Side-chain swaps in a nanobody against an Apatococcus oxidoreductase

The target is an SDR family NAD(P)-dependent oxidoreductase from Apatococcus.

Target sequence, possibly a single domain: MSDERVWVVTDATRSLAVAFVRRLLLDEANYVFATVPSLSTDLTAPLRRLQRRYLEKGDDRLQLIHLDTDSHVSIRAAAATIEQLKPGGVDYVINNNGAAARAHP

Starting nanobody sequence: QVQLVESGGGLVQPGGSLRLSCAASGSILRINFMGWYRQAPGEQRESVASMLPDGFLVYADSVKGRFTISRDNAKNTVALQMNSLKPEDTAVYYCHARISSRGGSDYYWGQGTQVTVSS

Backbone model:
């Protein structure tokens, strides 16, 4: 997993965001945290189907993170979880509109 | 330096049970992802059960209700309880994990343990 790029895609249950996550995963260098406002089955079903397809190949590069953007507690918890899973940090953050921004060099 | 070692395989009659264990050793900070995979002769390796960091569990349709994945954090061990075993479950079972170290995380595969379900 050298040369891995870590992405955070916020509010990723919308159809355009799911499509972007799918595209990112085509490149094996990309590891994706997809944030969701709720981990409910209905809301996350498209992401879970995508996640399952990669898990069948032994590939865990899509992870779902609960994030309520109106809650400082939720924001800190999401950041802490991401840091635990990827202590090397996040390379890119994609907000609702799909625009990429470099998070940390 | 990190190793995954499976144990608990063997020969069992149809309807029986086995419990597989996967022990992780070496310089380990965290086991972030763990899954069990299996491969029968002449077939592709297939996913059996996965445990994700958010607590979500994924099972192959063929094993749902019969197999349970669980973790023993005290020993860096992940287990697969296999009940109501069928001849179709005969395969080499591999544990697979993403394990974090101070420099990042990487994937590991165990060497495999044989499970044979036969009269």
């Amino acid at each position: 997993m050298s040369d891995e790029r870590v992405w955070v895609v916020t509010d990723a249950t919308r159809s355009l965001a799911v499509a972007f996550v799918r595209r990112l995963l085509l490149d094996e260098a990309n590891y994706v945290f997809a944030t969701v406002p709720s981990l409910s089955t209905d809301l996350t079903a498209p992401l879970r189907r995508l996640q399952r397809r990669y898990l069948e190949k032994g590939d865990d590069r899509l992870q779902l993170i609960h994030l309520d953007t109106d809650s400082h507690v939720s924001i800190r918890a999401a950041a802490a979880t991401i840091e635990q899973l990827k202590p090397g940090g996040v390379d890119y953050v994609i907000n609702n509109n799909g625009a990429a921004a470099r998070a940390h060099p | 330096q990190v190793q995954l070692v499976e144990s608990g395989g063997g020969l069992v009659q149809p309807g029986g049970s086995l419990r597989l264990s996967c022990a992780a050793s070496g310089s380990i900070l965290r086991i972030n992802f763990m899954g069990w995979y299996r491969q029968a002769p002449g077939e592709q390796r297939e996913s059996v059960a996965s445990m994700l960091p958010d607590g979500f569990l994924v099972y192959a349709d063929s094993v749902k209700g019969r197999f349970t994945i669980s973790r023993d954090n005290a020993k860096n061990t992940v287990a697969l309880q296999m009940n109501s075993l069928k001849p179709e479950d005969t395969a080499v079972y591999y544990c697979h994990a993403r394990i974090s170290s101070r420099g990042g995380s990487d994937y590991y595969w165990g060497q495999g343990t044989q499970v044979t379900v036969s009269s």

Every structure and binding outcome here is a computed prediction, not a measurement.

In the starting binder, our first incumbent, S50 grazes target L55, and L52 rests against target Q51 and L55. Would you expect the CDR2 swaps S50Q/L52I to loosen the binder's hold?

Result: No, the predicted hold is about the same, and the incumbent stays. Both new side chains lie against target L55, and binder F33 reaches target G58, but position 52 loses target Q51. Gains and losses may cancel.

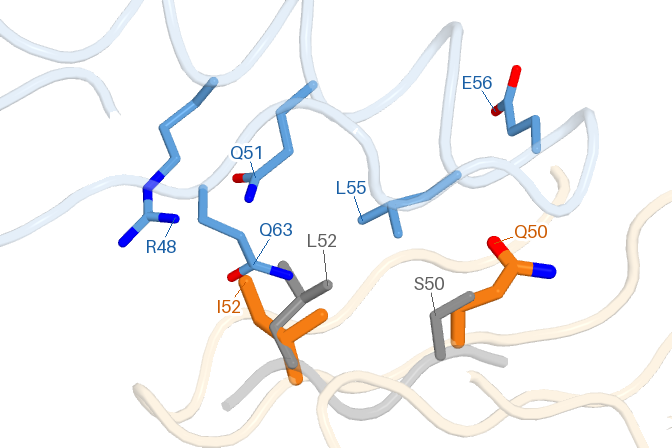
S50Q/L52I near target Q51 and L55, with old side chains gray, new ones orange and target residues blue. Here and below, any dashes link polar atoms that lie close in one sampled model; the text counts only contacts that most of the models share.

Binder F56, in CDR2, lies against target R48. Is F56N bad news for binding?

Result: Yes, predicted binding is weaker. The asparagine only brushes R48, which suggests that the broad ring makes a better partner for the arginine.

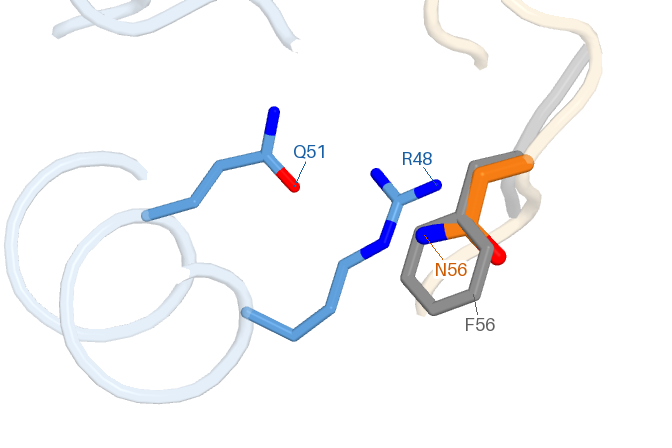
F56N beside target R48 and Q51.

Binder S50 makes only glancing contact with target L55. With S50D, does the binder become less sticky?

Result: Yes, it is predicted to be far less sticky. The aspartate still just grazes L55, and the binder shifts on the target. A charge beside this hydrophobic residue is probably costly.

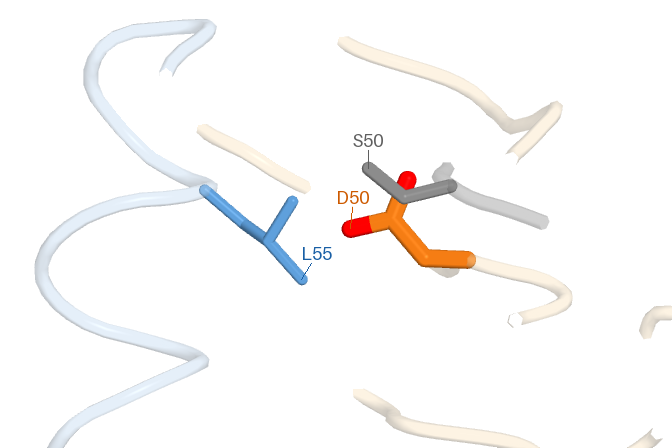
S50D beside target L55.

In CDR1, binder R30 brushes target Q84 and L85, while F33 presses on target L55 and D60. Would you expect R30K/F33E to loosen the hold?

Result: Yes, the modelled hold loosens greatly. The binder docks differently, with E33 hydrogen-bonded to target S71 and K30 lacking a lasting partner. Replacing a ring with an acid near target D60 is a plausible cause, though neither swap is tested alone.

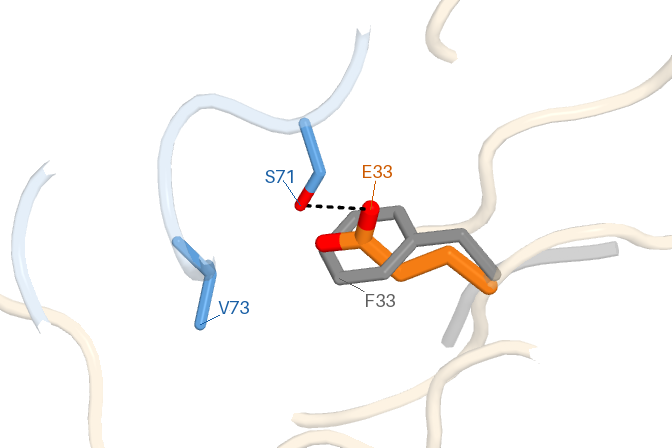
F33E near target S71 and V73, with the two binders superimposed.

Back in CDR2, the ring of binder F56 leans on target R48. Is F56D bad news for binding?

Result: Yes, computed binding weakens, despite a new salt bridge to R48. Elsewhere the binder gains hydrogen bonds to target E56 and Q63 but loses packing against target Q51, Q63 and L85. Charge pairing apparently cannot replace the ring.

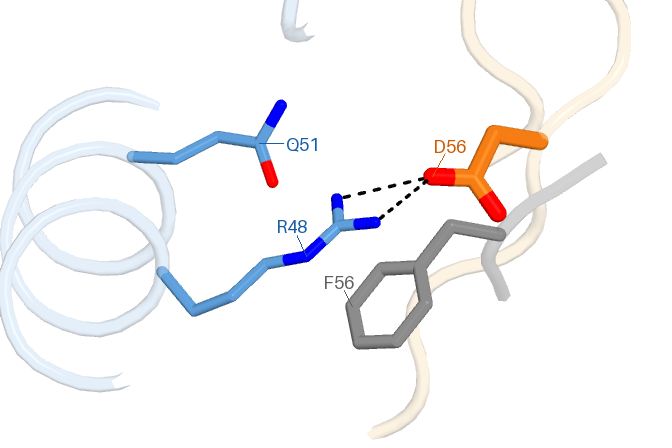
F56D beside target R48 and Q51.

Binder P53, in CDR2, sits against target Q63 and L85. Binder R98, in CDR3, forms salt bridges with target E4 and D60 and leans on target Y31, close to the like charge of target K86. Does P53K/R98I make the binder less sticky?

Result: Yes, far less sticky in the prediction, with no reliable placement on the target. Losing the salt bridges may be responsible, but the pair leaves each swap's share unclear.

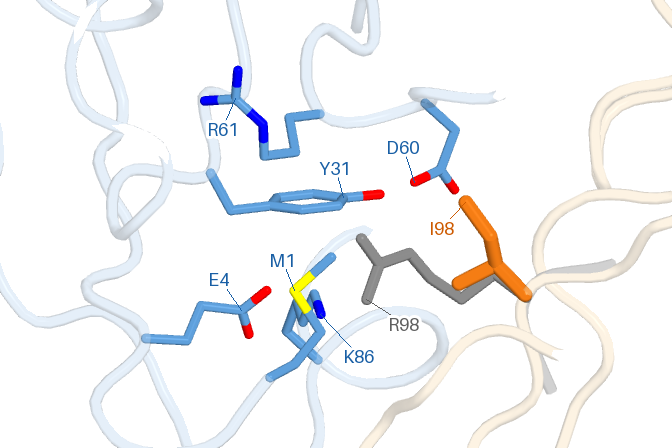
R98I overlaid on the incumbent's pose, near target E4, Y31 and D60.

Would you expect R98G alone, which removes the binder side chain bridging target E4 and D60, to loosen the hold?

Result: Yes, the predicted hold is far looser, and no dependable binding arrangement emerges. The arginine looks like an anchor, although glycine may also make the loop floppier.

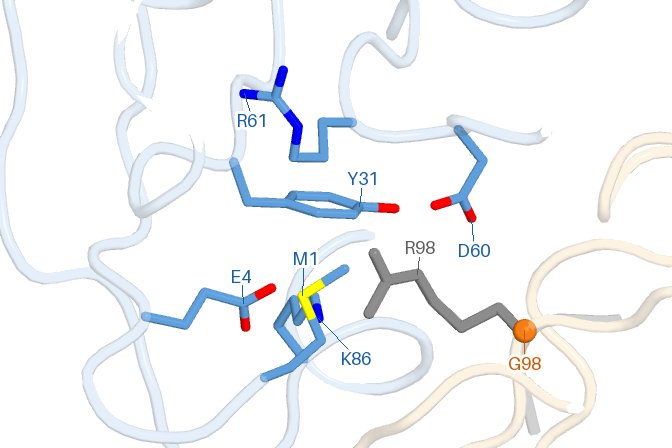
R98G overlaid on the incumbent's pose, near target E4, Y31 and D60.

Binder L52 nestles against target Q51 and L55. Is L52F bad news for binding?

Result: Yes, very bad news for predicted binding. The ring keeps both partners and adds target D60, while binder R30 and Y107 gain hydrogen bonds to target Q84 and D59, respectively. These contacts do not explain the loss.

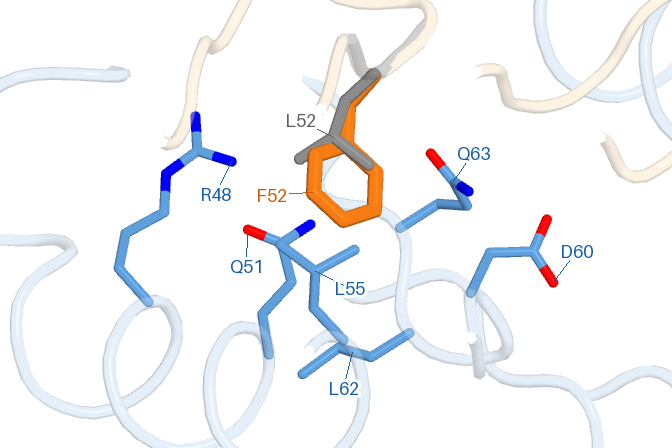
L52F among target Q51, L55 and D60.

In CDR3, binder R98 pairs with target E4 and D60, and binder S100 skims target Q84 and L85. With R98H/S100V, does the binder become less sticky?

Result: Yes, it is expected to be much less sticky, and its position becomes uncertain. Histidine, shorter and mostly neutral, probably cannot bridge the acids. The effect of S100V cannot be separated out.

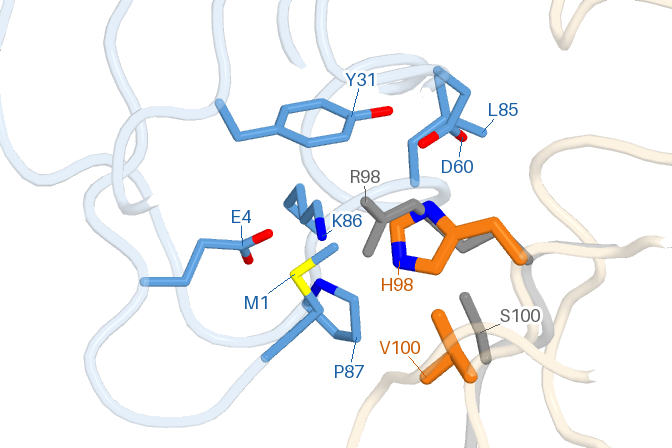
R98H/S100V overlaid on the incumbent's pose, near target E4, D60 and L85.

Would you expect L52Y, replacing the binder leucine that touches target Q51 and L55, to loosen the hold?

Result: Yes, the computed hold loosens sharply. Tyrosine keeps Q51 but loses L55. Taken with L52F, this suggests that the site suits an aliphatic side chain better than a bulky ring.

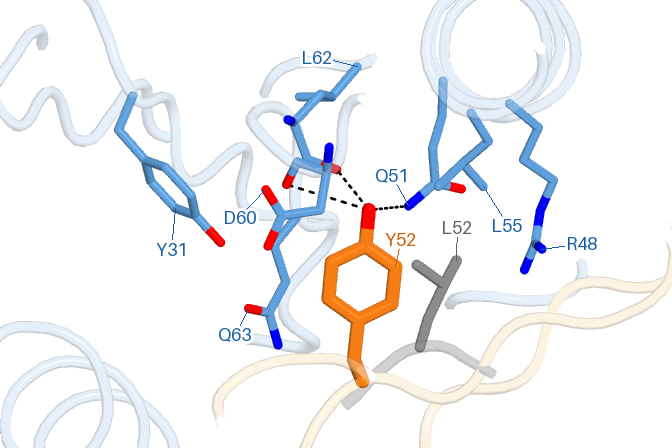
L52Y among target Q51, L55 and D60.

Binder F33 rests on target L55 and D60, and binder S50 lightly touches the same leucine. Is F33H/S50G bad news for binding?

Result: Yes, predicted binding is far weaker. Histidine keeps both partners, while glycine has no stable contact. A more polar ring or a more flexible backbone could be responsible, but the contacts do not settle it.

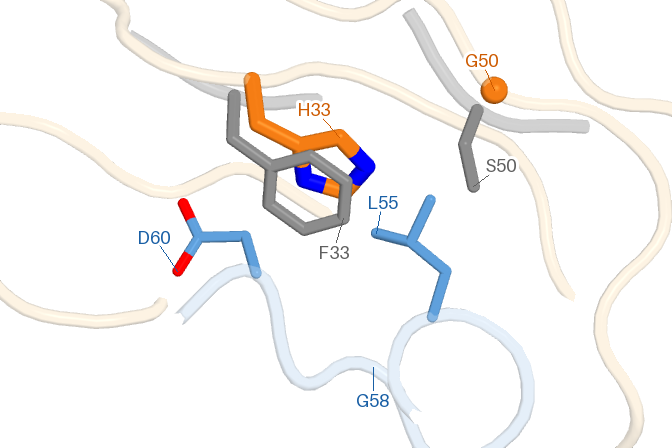
F33H/S50G near target L55, G58 and D60.

Binder G104 and D106, in CDR3, have no lasting contact with the target. Does G104S/D106N make the binder less sticky?

Result: No, it is predicted to be stickier, and this variant becomes the incumbent. S104 still has no partner and N106 merely grazes target M1, so contacts explain little. Serine may steady the loop, or shedding a negative charge may help near target E4 and D60.

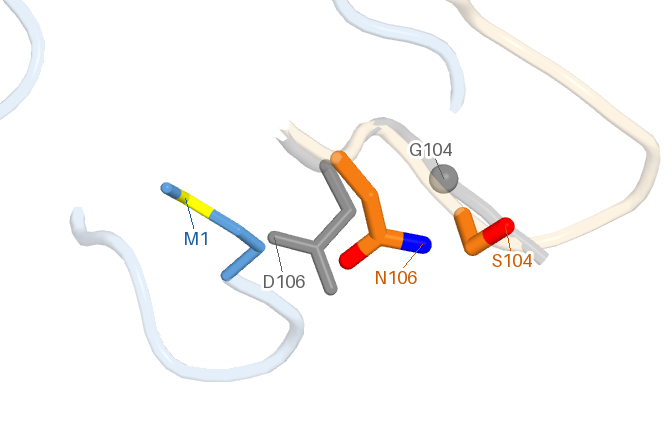
G104S/D106N near target M1.

In the new incumbent's CDR3, Y107 lies against target M1 and D60, hydrogen-bonding to both the backbone and side chain of D60. Would you expect Y107W to loosen the hold?

Result: Yes, the modelled hold is much looser, and the binder cannot be placed reliably. Tryptophan is larger and lacks the hydroxyl, so it probably cannot reproduce that fit.

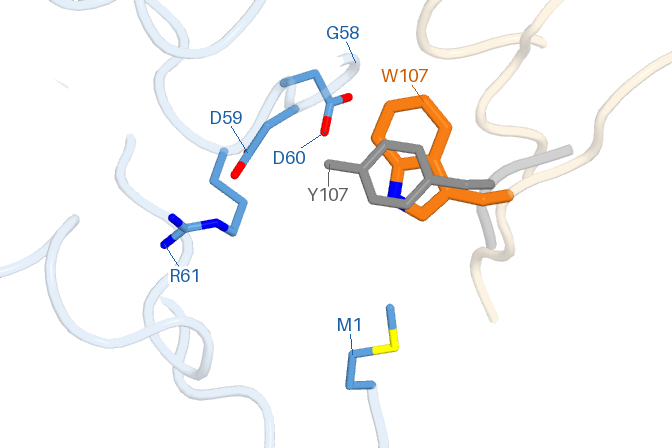
Y107W near target M1, D59 and D60.

Is Y107D, which puts an acid in place of that same binder tyrosine bonded to target D60, bad news for binding?

Result: Yes, predicted binding falls steeply. The aspartate sits near D60, and the two likely repel. Binder N32 and H96 also lose hydrogen bonds to the target backbone, and binder R98 loses its bridge to target E4.

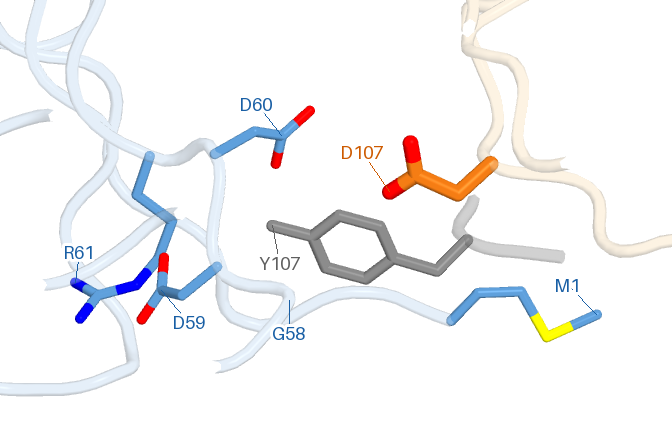
Y107D near target M1, D59 and D60.

Binder N106 only just reaches target M1. With N106S, does the binder become less sticky?

Result: No, it is about equally sticky in the prediction, and the incumbent keeps N106. Serine has no steady partner, so the earlier gain probably does not depend on touching M1.

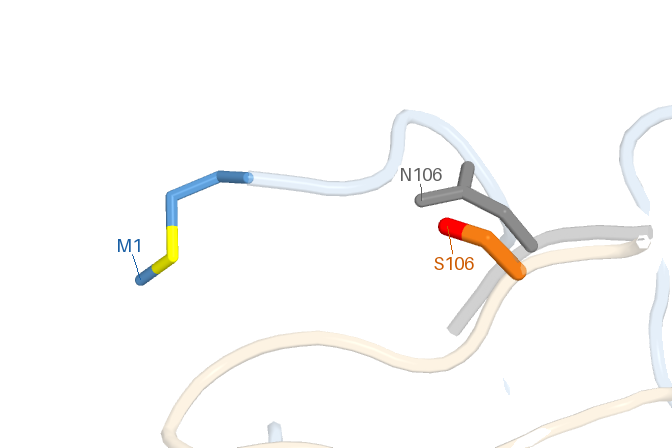
N106S near target M1.

In the incumbent's CDR1, N32 rests on target L85 and hydrogen-bonds to its backbone. Would you expect N32L to loosen the hold?

Result: Yes, the predicted hold loosens. Leucine touches target L85 and K86, its backbone bonds to target Q63, and binder S105 bonds to target K86. These gains apparently do not repay the lost hydrogen bond to L85.

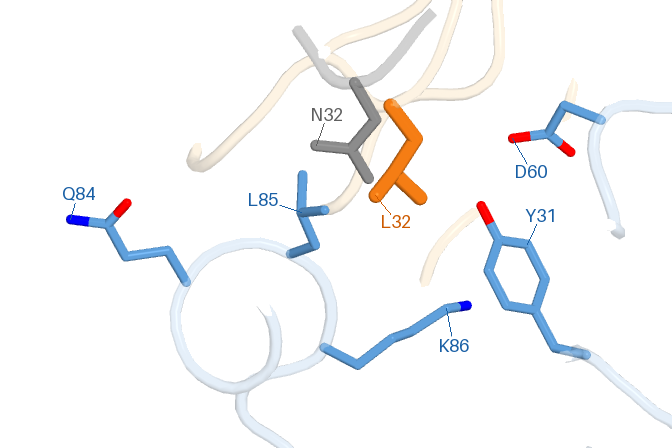
N32L near target Y31, L85 and K86.

In CDR2, binder P53 touches target Q63 and L85, and binder D54 forms a salt bridge with target R48. Is P53V/D54G bad news for binding?

Result: Yes, computed binding is far weaker. Valine keeps the proline's partners, adds target I65 and bonds through its backbone to target Q63. However, the salt bridge disappears and binder V58 loses target R52. The missing bridge is a likely cause, though D54G is not tested alone.

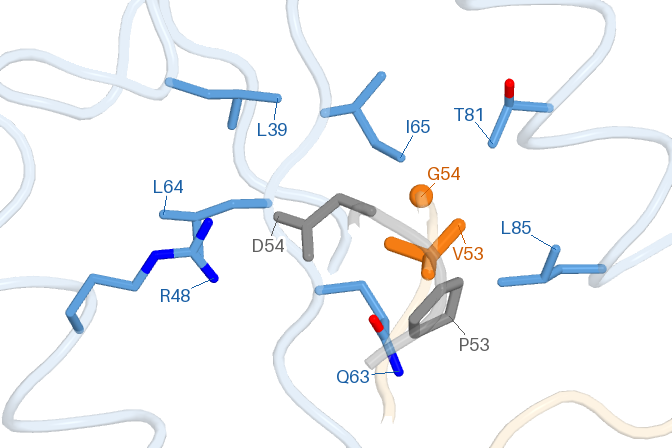
P53V/D54G near target R48, Q63, I65 and L85.

With P53Q, replacing the binder proline that sits against target Q63 and L85, does the binder become less sticky?

Result: No, it is predicted to be stickier, and this variant becomes the incumbent. Glutamine stays against L85 and hydrogen-bonds to the backbone of target L64, while binder L29 now meets target Q84. The long polar side chain probably helps by reaching a strand's backbone.

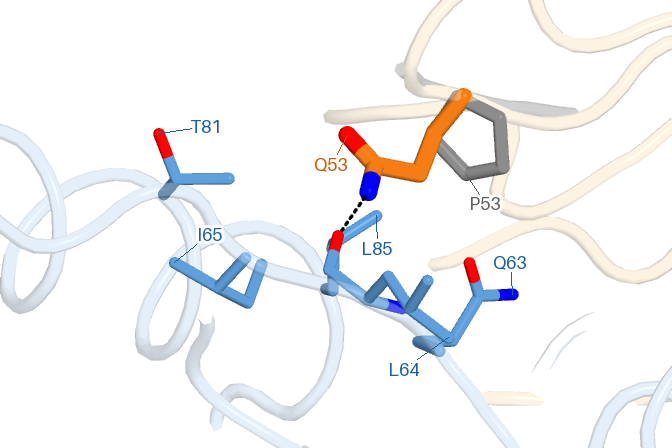
P53Q near target Q63, L64 and L85.

The best design overall carries P53Q/G104S/D106N. It is predicted to bind far better than the starting nanobody, and its interface is modelled with confidence.

Final sequence: QVQLVESGGGLVQPGGSLRLSCAASGSILRINFMGWYRQAPGEQRESVASMLQDGFLVYADSVKGRFTISRDNAKNTVALQMNSLKPEDTAVYYCHARISSRGSSNYYWGQGTQVTVSS

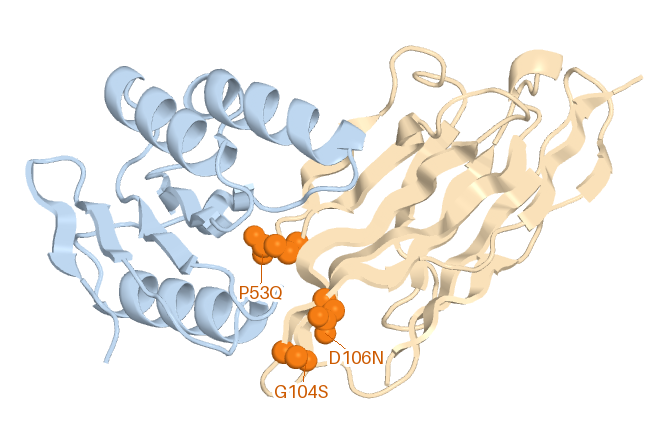
The final complex, with the target pale blue, the binder pale orange and the P53Q/G104S/D106N side chains as orange spheres.

For this target, the predictions favor a binder that grips target D60 from CDR3, with an arginine at 98 that also reaches target E4 and a tyrosine at 107 supplying hydrogen bonds. Around target L55 they favor hydrophobic binder residues, namely phenylalanine at 33, though it is changed only in pairs, and a leucine-sized aliphatic side chain at 52. Target R48 is best served by a ring at binder position 56, probably together with the acid at 54.

Near target L64 and L85, the predictions favor amides that can bond to the backbone, as binder Q53 and N32 do. They also favor serine at binder position 104 combined with a neutral polar residue at 106. In the binder, they argue against acids at 50, 56 or 107, aromatic rings at 52, asparagine at 56, leucine at 32, tryptophan at 107 and giving up R98.